# Interface replacements in an Fv against an Imm33-like protein

The starting design was an antibody Fv that used loops from both chains to sit on the strands and loops of an Imm33-like domain-containing protein from Burkholderiales.

Starting design: VH: EVQLVESGGGLVQPGGSLRLSCAASGFDFSLYKMNWVRQAPGKGLEWVGEIGSELYGYTTHYAESVKGRFTISRDDSKNSLYLQMNSLKTEDTAVYYCARSDGNPGSRAQWYPGMDPWGQGTTVTVSS VL: DIVMTQTPLSLSVTPGQPASISCKSSQSFAGPLAISYFNWVLQKPGQSPQRLIYEASNRASGVPDRFSGSGSGTDFTLKISRVEAEDVGVYYCMQGVKGFTFGQGTKLEIK

Target: MSDDQKNICQRFGAEYMPPEASQKVGISLGSLENLPLHAVRLSPENGTSGWYIYGGEYSTDADFYQPLHVAHLVQRCPNIVPYLALPPGWRVLLAPNYEDVWFDGGLLKDVTEGM

Predicted structure:
Amino acid sequence: MSDDQKNICQRFGAEYMPPEASQKVGISLGSLENLPLHAVRLSPENGTSGWYIYGGEYSTDADFYQPLHVAHLVQRCPNIVPYLALPPGWRVLLAPNYEDVWFDGGLLKDVTEGM
Amino acid sequence: EVQLVESGGGLVQPGGSLRLSCAASGFDFSLYKMNWVRQAPGKGLEWVGEIGSELYGYTTHYAESVKGRFTISRDDSKNSLYLQMNSLKTEDTAVYYCARSDGNPGSRAQWYPGMDPWGQGTTVTVSS
Amino acid sequence: DIVMTQTPLSLSVTPGQPASISCKSSQSFAGPLAISYFNWVLQKPGQSPQRLIYEASNRASGVPDRFSGSGSGTDFTLKISRVEAEDVGVYYCMQGVKGFTFGQGTKLEIK
Repeated sequence: MSDDQKNICQRFGAEYMPPEASQKVGISLGSLENLPLHAVRLSPENGTSGWYIYGGEYSTDADFYQPLHVAHLVQRCPNIVPYLALPPGWRVLLAPNYEDVWFDGGLLKDVTEGM
Repeated sequence: EVQLVESGGGLVQPGGSLRLSCAASGFDFSLYKMNWVRQAPGKGLEWVGEIGSELYGYTTHYAESVKGRFTISRDDSKNSLYLQMNSLKTEDTAVYYCARSDGNPGSRAQWYPGMDPWGQGTTVTVSS
Repeated sequence: DIVMTQTPLSLSVTPGQPASISCKSSQSFAGPLAISYFNWVLQKPGQSPQRLIYEASNRASGVPDRFSGSGSGTDFTLKISRVEAEDVGVYYCMQGVKGFTFGQGTKLEIK
């Protein structure tokens, strides 16, 4: 697990920043069978890792994400686990025979500033 | 240079059919969601529908005003987007634009769900 | 369906003066990534629409810094700090979560 996470960070030239097992992700458990699988890491907040995980199309429904401890991802979404040490600002897109991993600094901007 | 060019517009009677095409160049067409947007004379923009990339299984979504009458398709080998319009009504009279929206990228700048670029448009007139 | 409501629908501005356009969404852009799906589009006279602002506040390539976007939830604002003659056209807000939906448009003219 940690060796895979270090290898992914090295392969994409990212800093190694693993979340703590007790931190939470936002995960759309009902969408995980939809392709492609998305994972996006925002700046961590109180008790969160910053990770948000869903399959297929995005939704703004209020209950789209459920909280889940990082420790439970090995059972609920094992395919994303190797990527979890990527730092805030990183995005992951997975499907059979498809992998896209990139940095998106726009995820770290505060759009409410200057209001 | 990124470019979208629509064609196939014309005059058609109510109840008729028409097929629009959009030729794409200057980018990897297969990675992007593609859209049709229309603008009736003197009116605002109205989204018609979208088709996802291969990664999303080419899933389509339509505005309620056209659902069941219009069909969006694409041919990634020809860098082409299509709009089949059946059972045309006078309220379908508009300029029709194709537009690239943010897809799942390989491109950092293109993952947002904005629309860029837009084509120049093709005019459809539905009248007796 | 998500409804996007713009105010005002028409704006006549003296060159060099500021302009402000409001857009209200019938559904909240709540959630960690929702803001990414709010955009502004400009259609200049006789031209196709063009991307102006994406992610509520990020200027598209080539857009002058006198344009700024802000907002969250249901309320979004586009501001032009000093209107110039080249800014004339129709401004649309746009959501991209459940298909796309445009506001009615705000026509900006020079006095």

All structures and binding outcomes here were predicted, not measured. Binder residues carry H: (heavy) or L: (light) and are numbered sequentially along each chain; target residues have no prefix.

H:L55 and H:Y56 covered the area around P36, while light-chain CDR1 gathered around Y58. Salt bridges joined H:K33 to E57 and L:K98 to D61. This design was the first lead.

## 1. H:P105W/L:E55I/L:V97S

H:P105 grazed Y98 and D100, L:E55 lay near the like-charged D104, and L:V97 rested against S59 and T60. With these replacements, binding was expected to fall sharply. No reliable pose emerged. Tryptophan's bulk or the loss of valine packing may have outweighed any relief of charge repulsion.

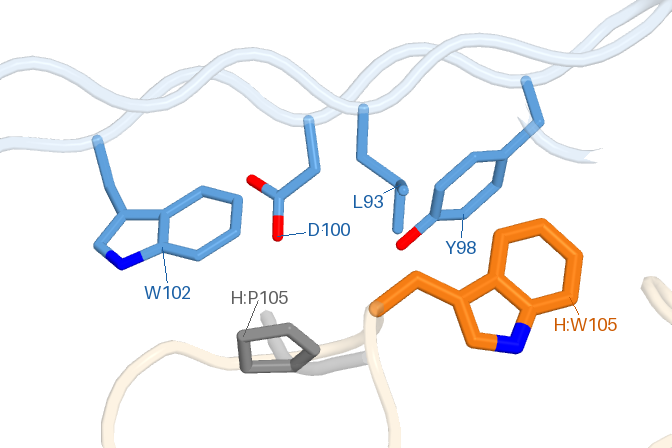
H:P105W near L93, Y98, D100 and W102, with the old side chain gray, the new one orange and target residues blue. Only one of the repeated predictions is pictured each time, with dashes for its possible hydrogen bonds; a bond that most other predictions lack is treated as absent in the text.

## 2. L:L33G/L:Y37N

L:L33 nestled against V40, L42 and Y58, and L:Y37 also leaned on Y58. The variant was predicted to bind far worse. Its placement was uncertain, but both replacements removed nonpolar surface that probably supported the Y58 ring.

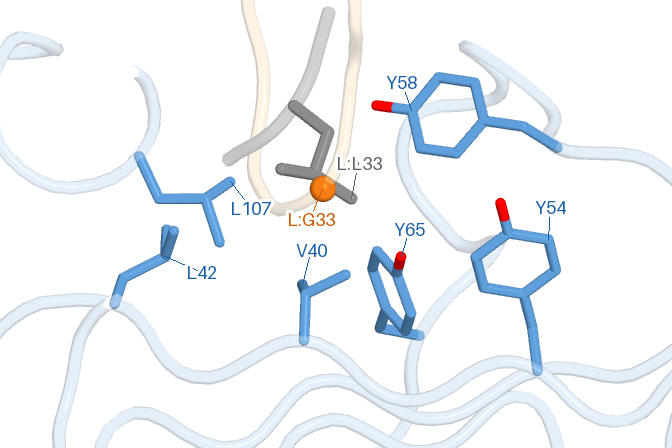
L:L33G beside V40, L42 and Y58.

## 3. H:L55G/L:A34P

H:L55 contacted P36, L93 and Y98, while the L:A34 backbone hydrogen-bonded to Y58. The computed outcome was a much looser binder than the current lead, with no dependable pose. Glycine may have left a hydrophobic patch uncovered, and proline may have distorted the light-chain loop.

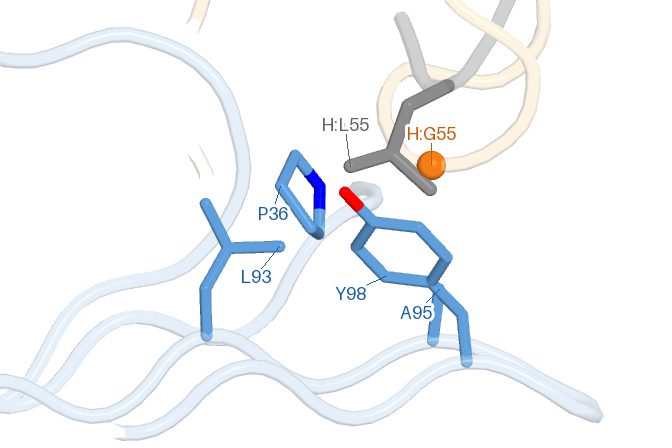
H:L55G beside P36, L93, A95 and Y98.

## 4. H:L55D/L:S28T

H:L55 occupied that same patch, and L:S28 only brushed T60. In the model, this pair appeared to leave the Fv far worse at binding. The pose was unresolved. Placing aspartate against nonpolar residues was a plausible cost, though it was not tested alone.

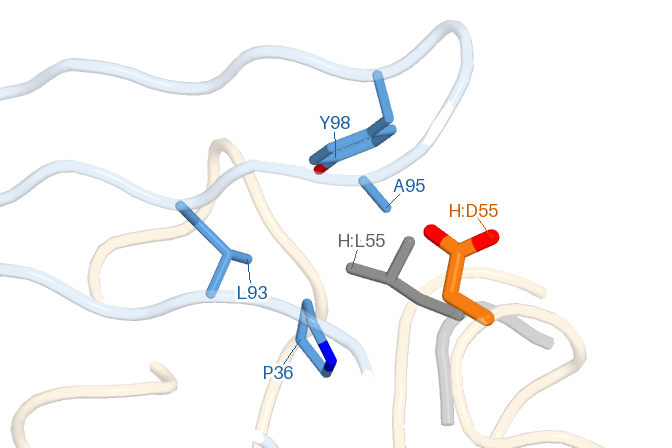
H:L55D near P36, L93 and Y98, with the variant laid onto the earlier design's pose.

## 5. L:P32I/L:L33F

L:P32 lay against Y52 and Y65, and L:L33 against V40, L42 and Y58. Once both were replaced, expected binding dropped steeply. No trustworthy pose remained to inspect. Hydrophobicity alone seemed insufficient: the loop may have needed proline's rigidity or a side chain smaller than phenylalanine.

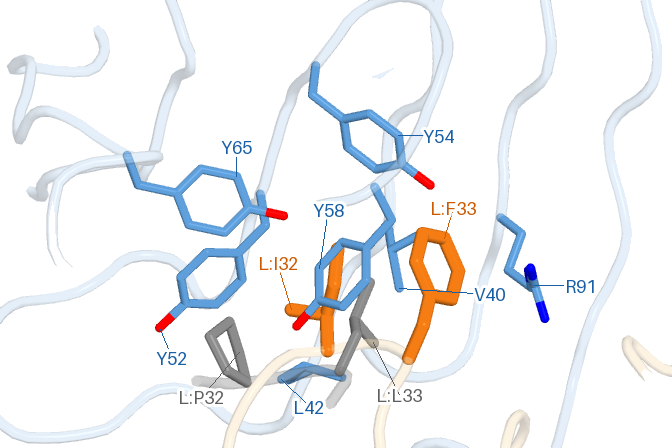
L:P32I/L:L33F among V40, L42, Y52, Y58 and Y65.

## 6. H:P105L/H:G106P/L:I35D

H:P105 skimmed Y98 and D100, the H:G106 backbone hydrogen-bonded to D100, and L:I35 contacted V111. By prediction, the variant probably bound worse. H:L105 gained packing with Y98 and H:W111 with H38, but H:P106 and L:D35 held no stable contacts, and H:L55 left L93. Those losses presumably outweighed the gains.

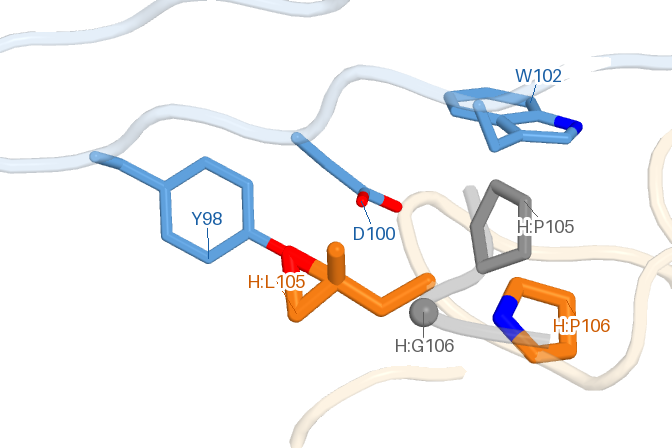
H:P105L/H:G106P beside Y98, D100 and W102.

## 7. L:L33Y/L:Y37L

Both original residues pressed against Y58, with L:L33 also reaching V40 and L42. The prediction was much looser binding than the current lead's. The Fv could not be placed reliably. The swap preserved composition, suggesting that the position of each shape mattered.

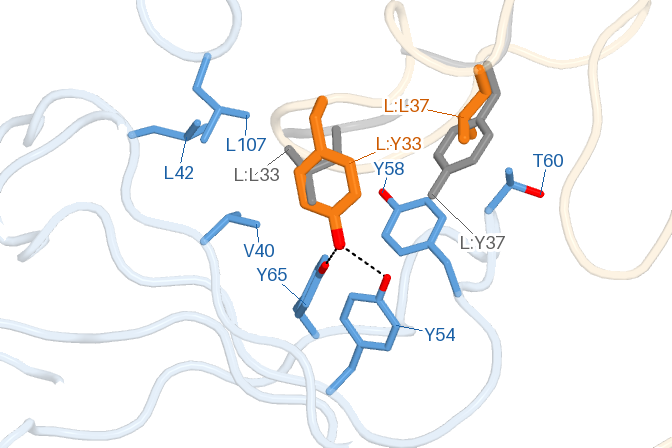
L:L33Y/L:Y37L around V40, L42 and Y58.

## 8. H:P105L/L:A34E/L:G96N

H:P105 lightly touched Y98 and D100, the L:A34 backbone bonded to Y58, and L:G96 had no lasting contact. As modelled, the replacements appeared to weaken binding. Backbone hydrogen bonds formed from H:L105 to D100 and H:N104 to Y98, and L:S36 bonded to R91. However, L:E34 merely grazed Y58, a loss that perhaps mattered more.

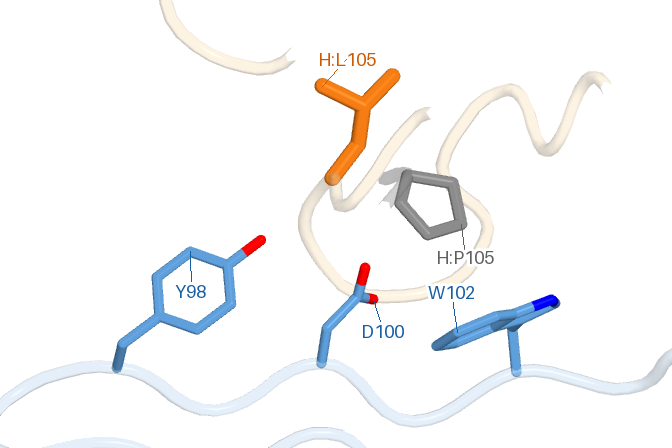
H:P105L beside Y98, D100 and W102.

## 9. H:Y112H/L:A34E

H:Y112 had no consistent target partner, whereas L:A34 made its backbone bond to Y58. Binding was expected to decrease relative to the current lead. The pose was uncertain, but a second setback involving L:A34E suggested that glutamate fitted poorly beside Y58.

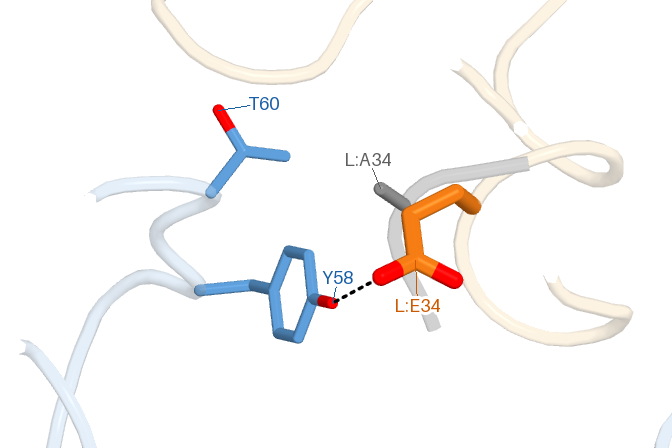
L:A34E beside Y58 and T60.

## 10. L:G31R/L:L33R

L:G31 brushed Y58, and L:L33 covered V40, L42 and Y58. This variant was predicted to bind less well. No clear pose was found. Two added positive charges probably suited this largely nonpolar surface poorly.

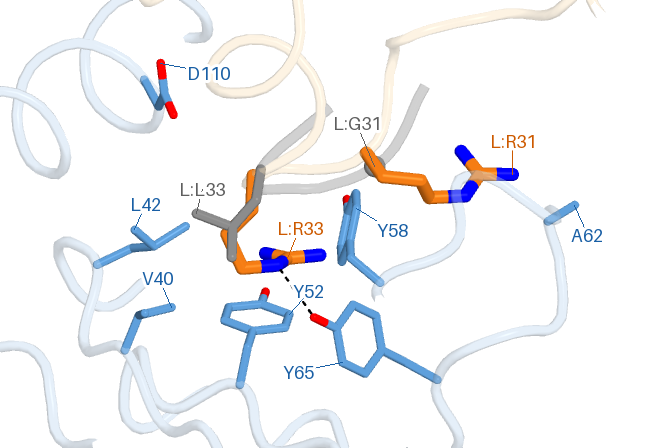
L:G31R/L:L33R near V40, L42, Y58 and Y65.

## 11. H:G106P/H:G114S/L:S36R

The H:G106 backbone bonded to D100, while H:G114 and L:S36 lacked stable contacts. In the model, the trio appeared to improve binding, and it became the current lead.

L:R36 hydrogen-bonded to the backbone of target G106. Neither new heavy-chain residue engaged the target, but H:R108 gained a salt bridge with D100, and H:W111 reached H38 and L93. Contacts from H:N104 to L93 and L:N58 to K109 disappeared. Arginine's reach and a rearranged heavy-chain CDR3 may both have helped.

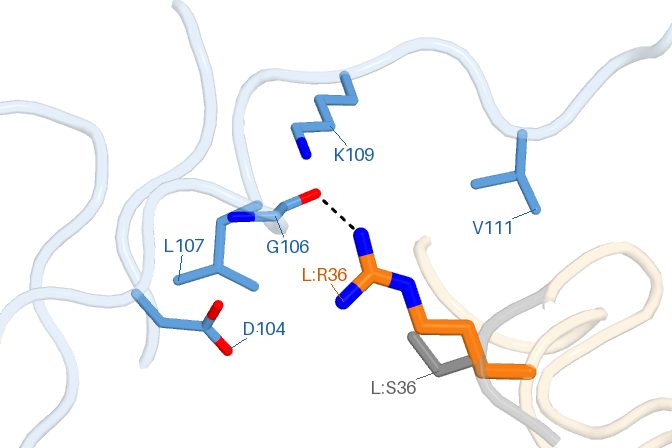
L:S36R near target D104, G106, L107 and K109.

## 12. H:S101D/L:A30L/L:I35D

H:S101 had no regular contact, L:A30 skimmed Y58 and T60, and L:I35 now only grazed V111. With these changes, binding was expected to decline. L:L30 made a backbone bond to Y58 and packed against A62, yet neither aspartate found a target partner. As in variant 6, an acid replacing isoleucine near V111 may have been costly.

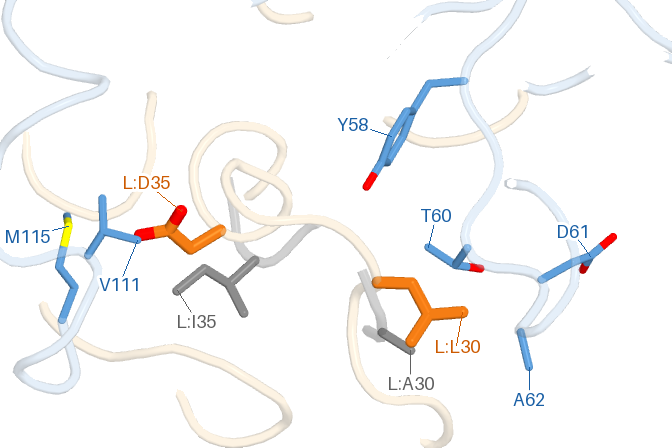
L:A30L/L:I35D near Y58, T60, A62 and V111.

## 13. H:W111E/H:M115E

H:W111 lay against H38, R91, L93 and W102, while H:M115 had no persistent contact. The variant was predicted to bind better, and both replacements were carried forward.

The pose shifted, and neither glutamate held onto the target. H:N104 hydrogen-bonded to R91, L:Q27 met T60, and L:R36 formed a salt bridge with D110, while H:Y112 lost a bond to R91 and L:L33 left L107. Any benefit seemed indirect; the contacts did not clearly explain why surrendering so much packing paid off.

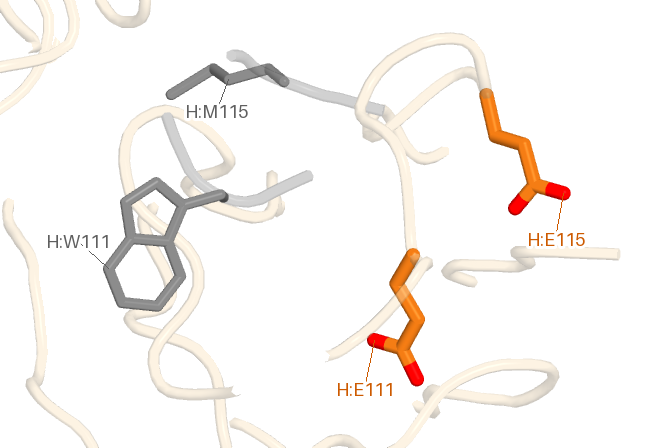
H:W111E/H:M115E, with the old binder laid onto the new pose and no target residue close enough to draw.

## 14. L:F29Q/L:G31W

L:F29 lightly touched T60, as L:G31 did Y58. The computed result was far looser binding than the current lead's. L:W31 packed against Y58 and Y65, but L:Q29 disengaged and the pose moved. Hydrogen bonds to R91, D61 and Y58 were lost, and H:E50 approached the like-charged E57. Accommodating tryptophan may have displaced the wider interface.

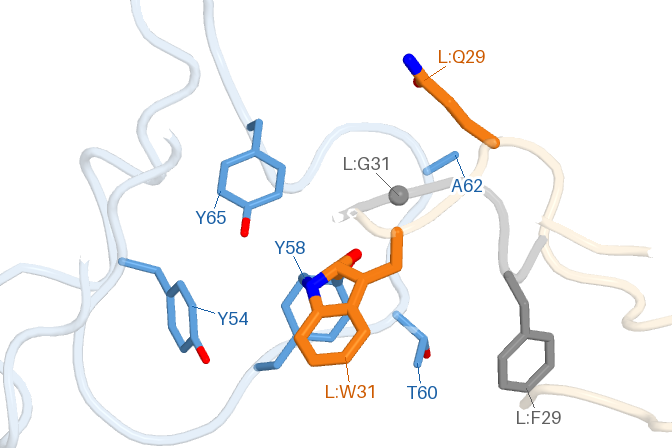
L:F29Q/L:G31W near Y58, T60 and Y65.

## 15. L:A30L/L:L33I

L:A30 now brushed T112 and E113, and L:L33 rested on V40 and Y58. As modelled, the pair appeared to strengthen binding, and this variant became the current lead.

L:I33 kept both contacts and added L107, while L:L30 only grazed E113. L:P32 traded Y52, Y65 and its backbone bond to Y58 for L107 and V111. Isoleucine's branching may have suited this hydrophobic surface, although neither replacement was tested alone.

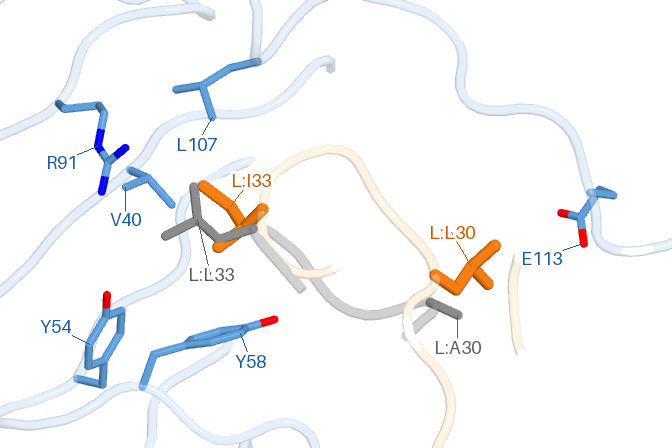
L:A30L/L:L33I near V40, Y58, L107 and E113.

## 16. H:K33V/H:Q110D

H:K33 formed a salt bridge with E57, and H:Q110 skimmed R91 and W102. Once they were replaced, binding was expected to decrease. Neither new residue kept a contact, H:S107 lost its hydrogen bond to D100, and H:E50 sat close to E57. The lysine had probably both attracted E57 and offset that neighbouring acid.

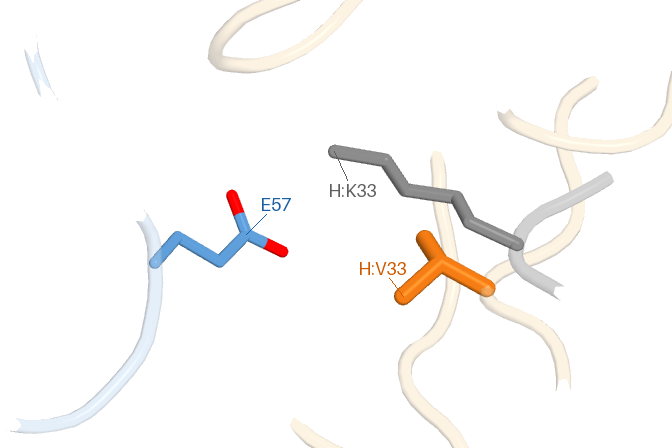
H:K33V beside E57.

## The resulting design and what the predictions favored

Variant 15 was the best overall, with predicted binding far better than the start and a confidently modelled interface. It carried H:G106P/H:W111E/H:G114S/H:M115E and L:A30L/L:L33I/L:S36R.

Final design: VH: EVQLVESGGGLVQPGGSLRLSCAASGFDFSLYKMNWVRQAPGKGLEWVGEIGSELYGYTTHYAESVKGRFTISRDDSKNSLYLQMNSLKTEDTAVYYCARSDGNPPSRAQEYPSEDPWGQGTTVTVSS VL: DIVMTQTPLSLSVTPGQPASISCKSSQSFLGPIAIRYFNWVLQKPGQSPQRLIYEASNRASGVPDRFSGSGSGTDFTLKISRVEAEDVGVYYCMQGVKGFTFGQGTKLEIK

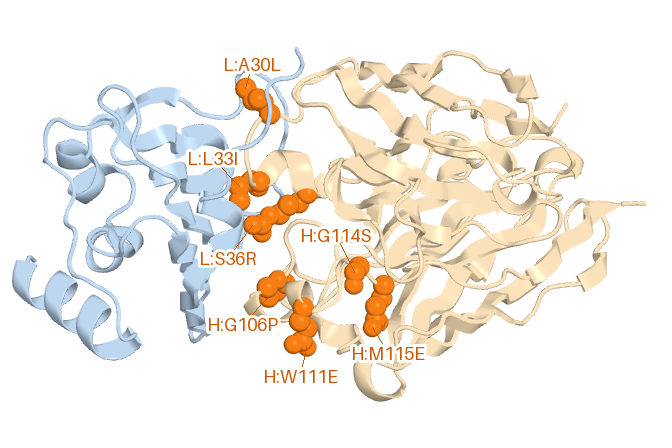
The final complex, with the target pale blue, the binder pale orange and side chains that differ from the start as orange spheres.

The predictions favored two hydrophobic anchors. In one, aliphatic H:L55 covered P36, L93 and Y98, beside aromatic H:Y56, which hydrogen-bonded to H38. In the other, branched L:I33, small L:A34, aromatic L:Y37 and compact L:V97 surrounded Y58, while L:P32 met L42, L107 and V111.

Around these anchors, the favored design paired target acids with basic side chains: H:K33 with E57, H:R108 with D100, and L:R36 with D104, despite nearby R91. Polar H:S107 bonded to D100, and L:Q27 to T60 and D61. Tryptophan at H:111 was dispensable.

Because replacements always came in groups, individual penalties remained inferences. The predictions disfavored variants with glycine or aspartate at H:55; glycine, aromatics or arginine at L:33; proline or glutamate at L:34; bulky residues at L:31; aspartate at L:35; or loss of the L:Y37 ring or the H:K33 charge.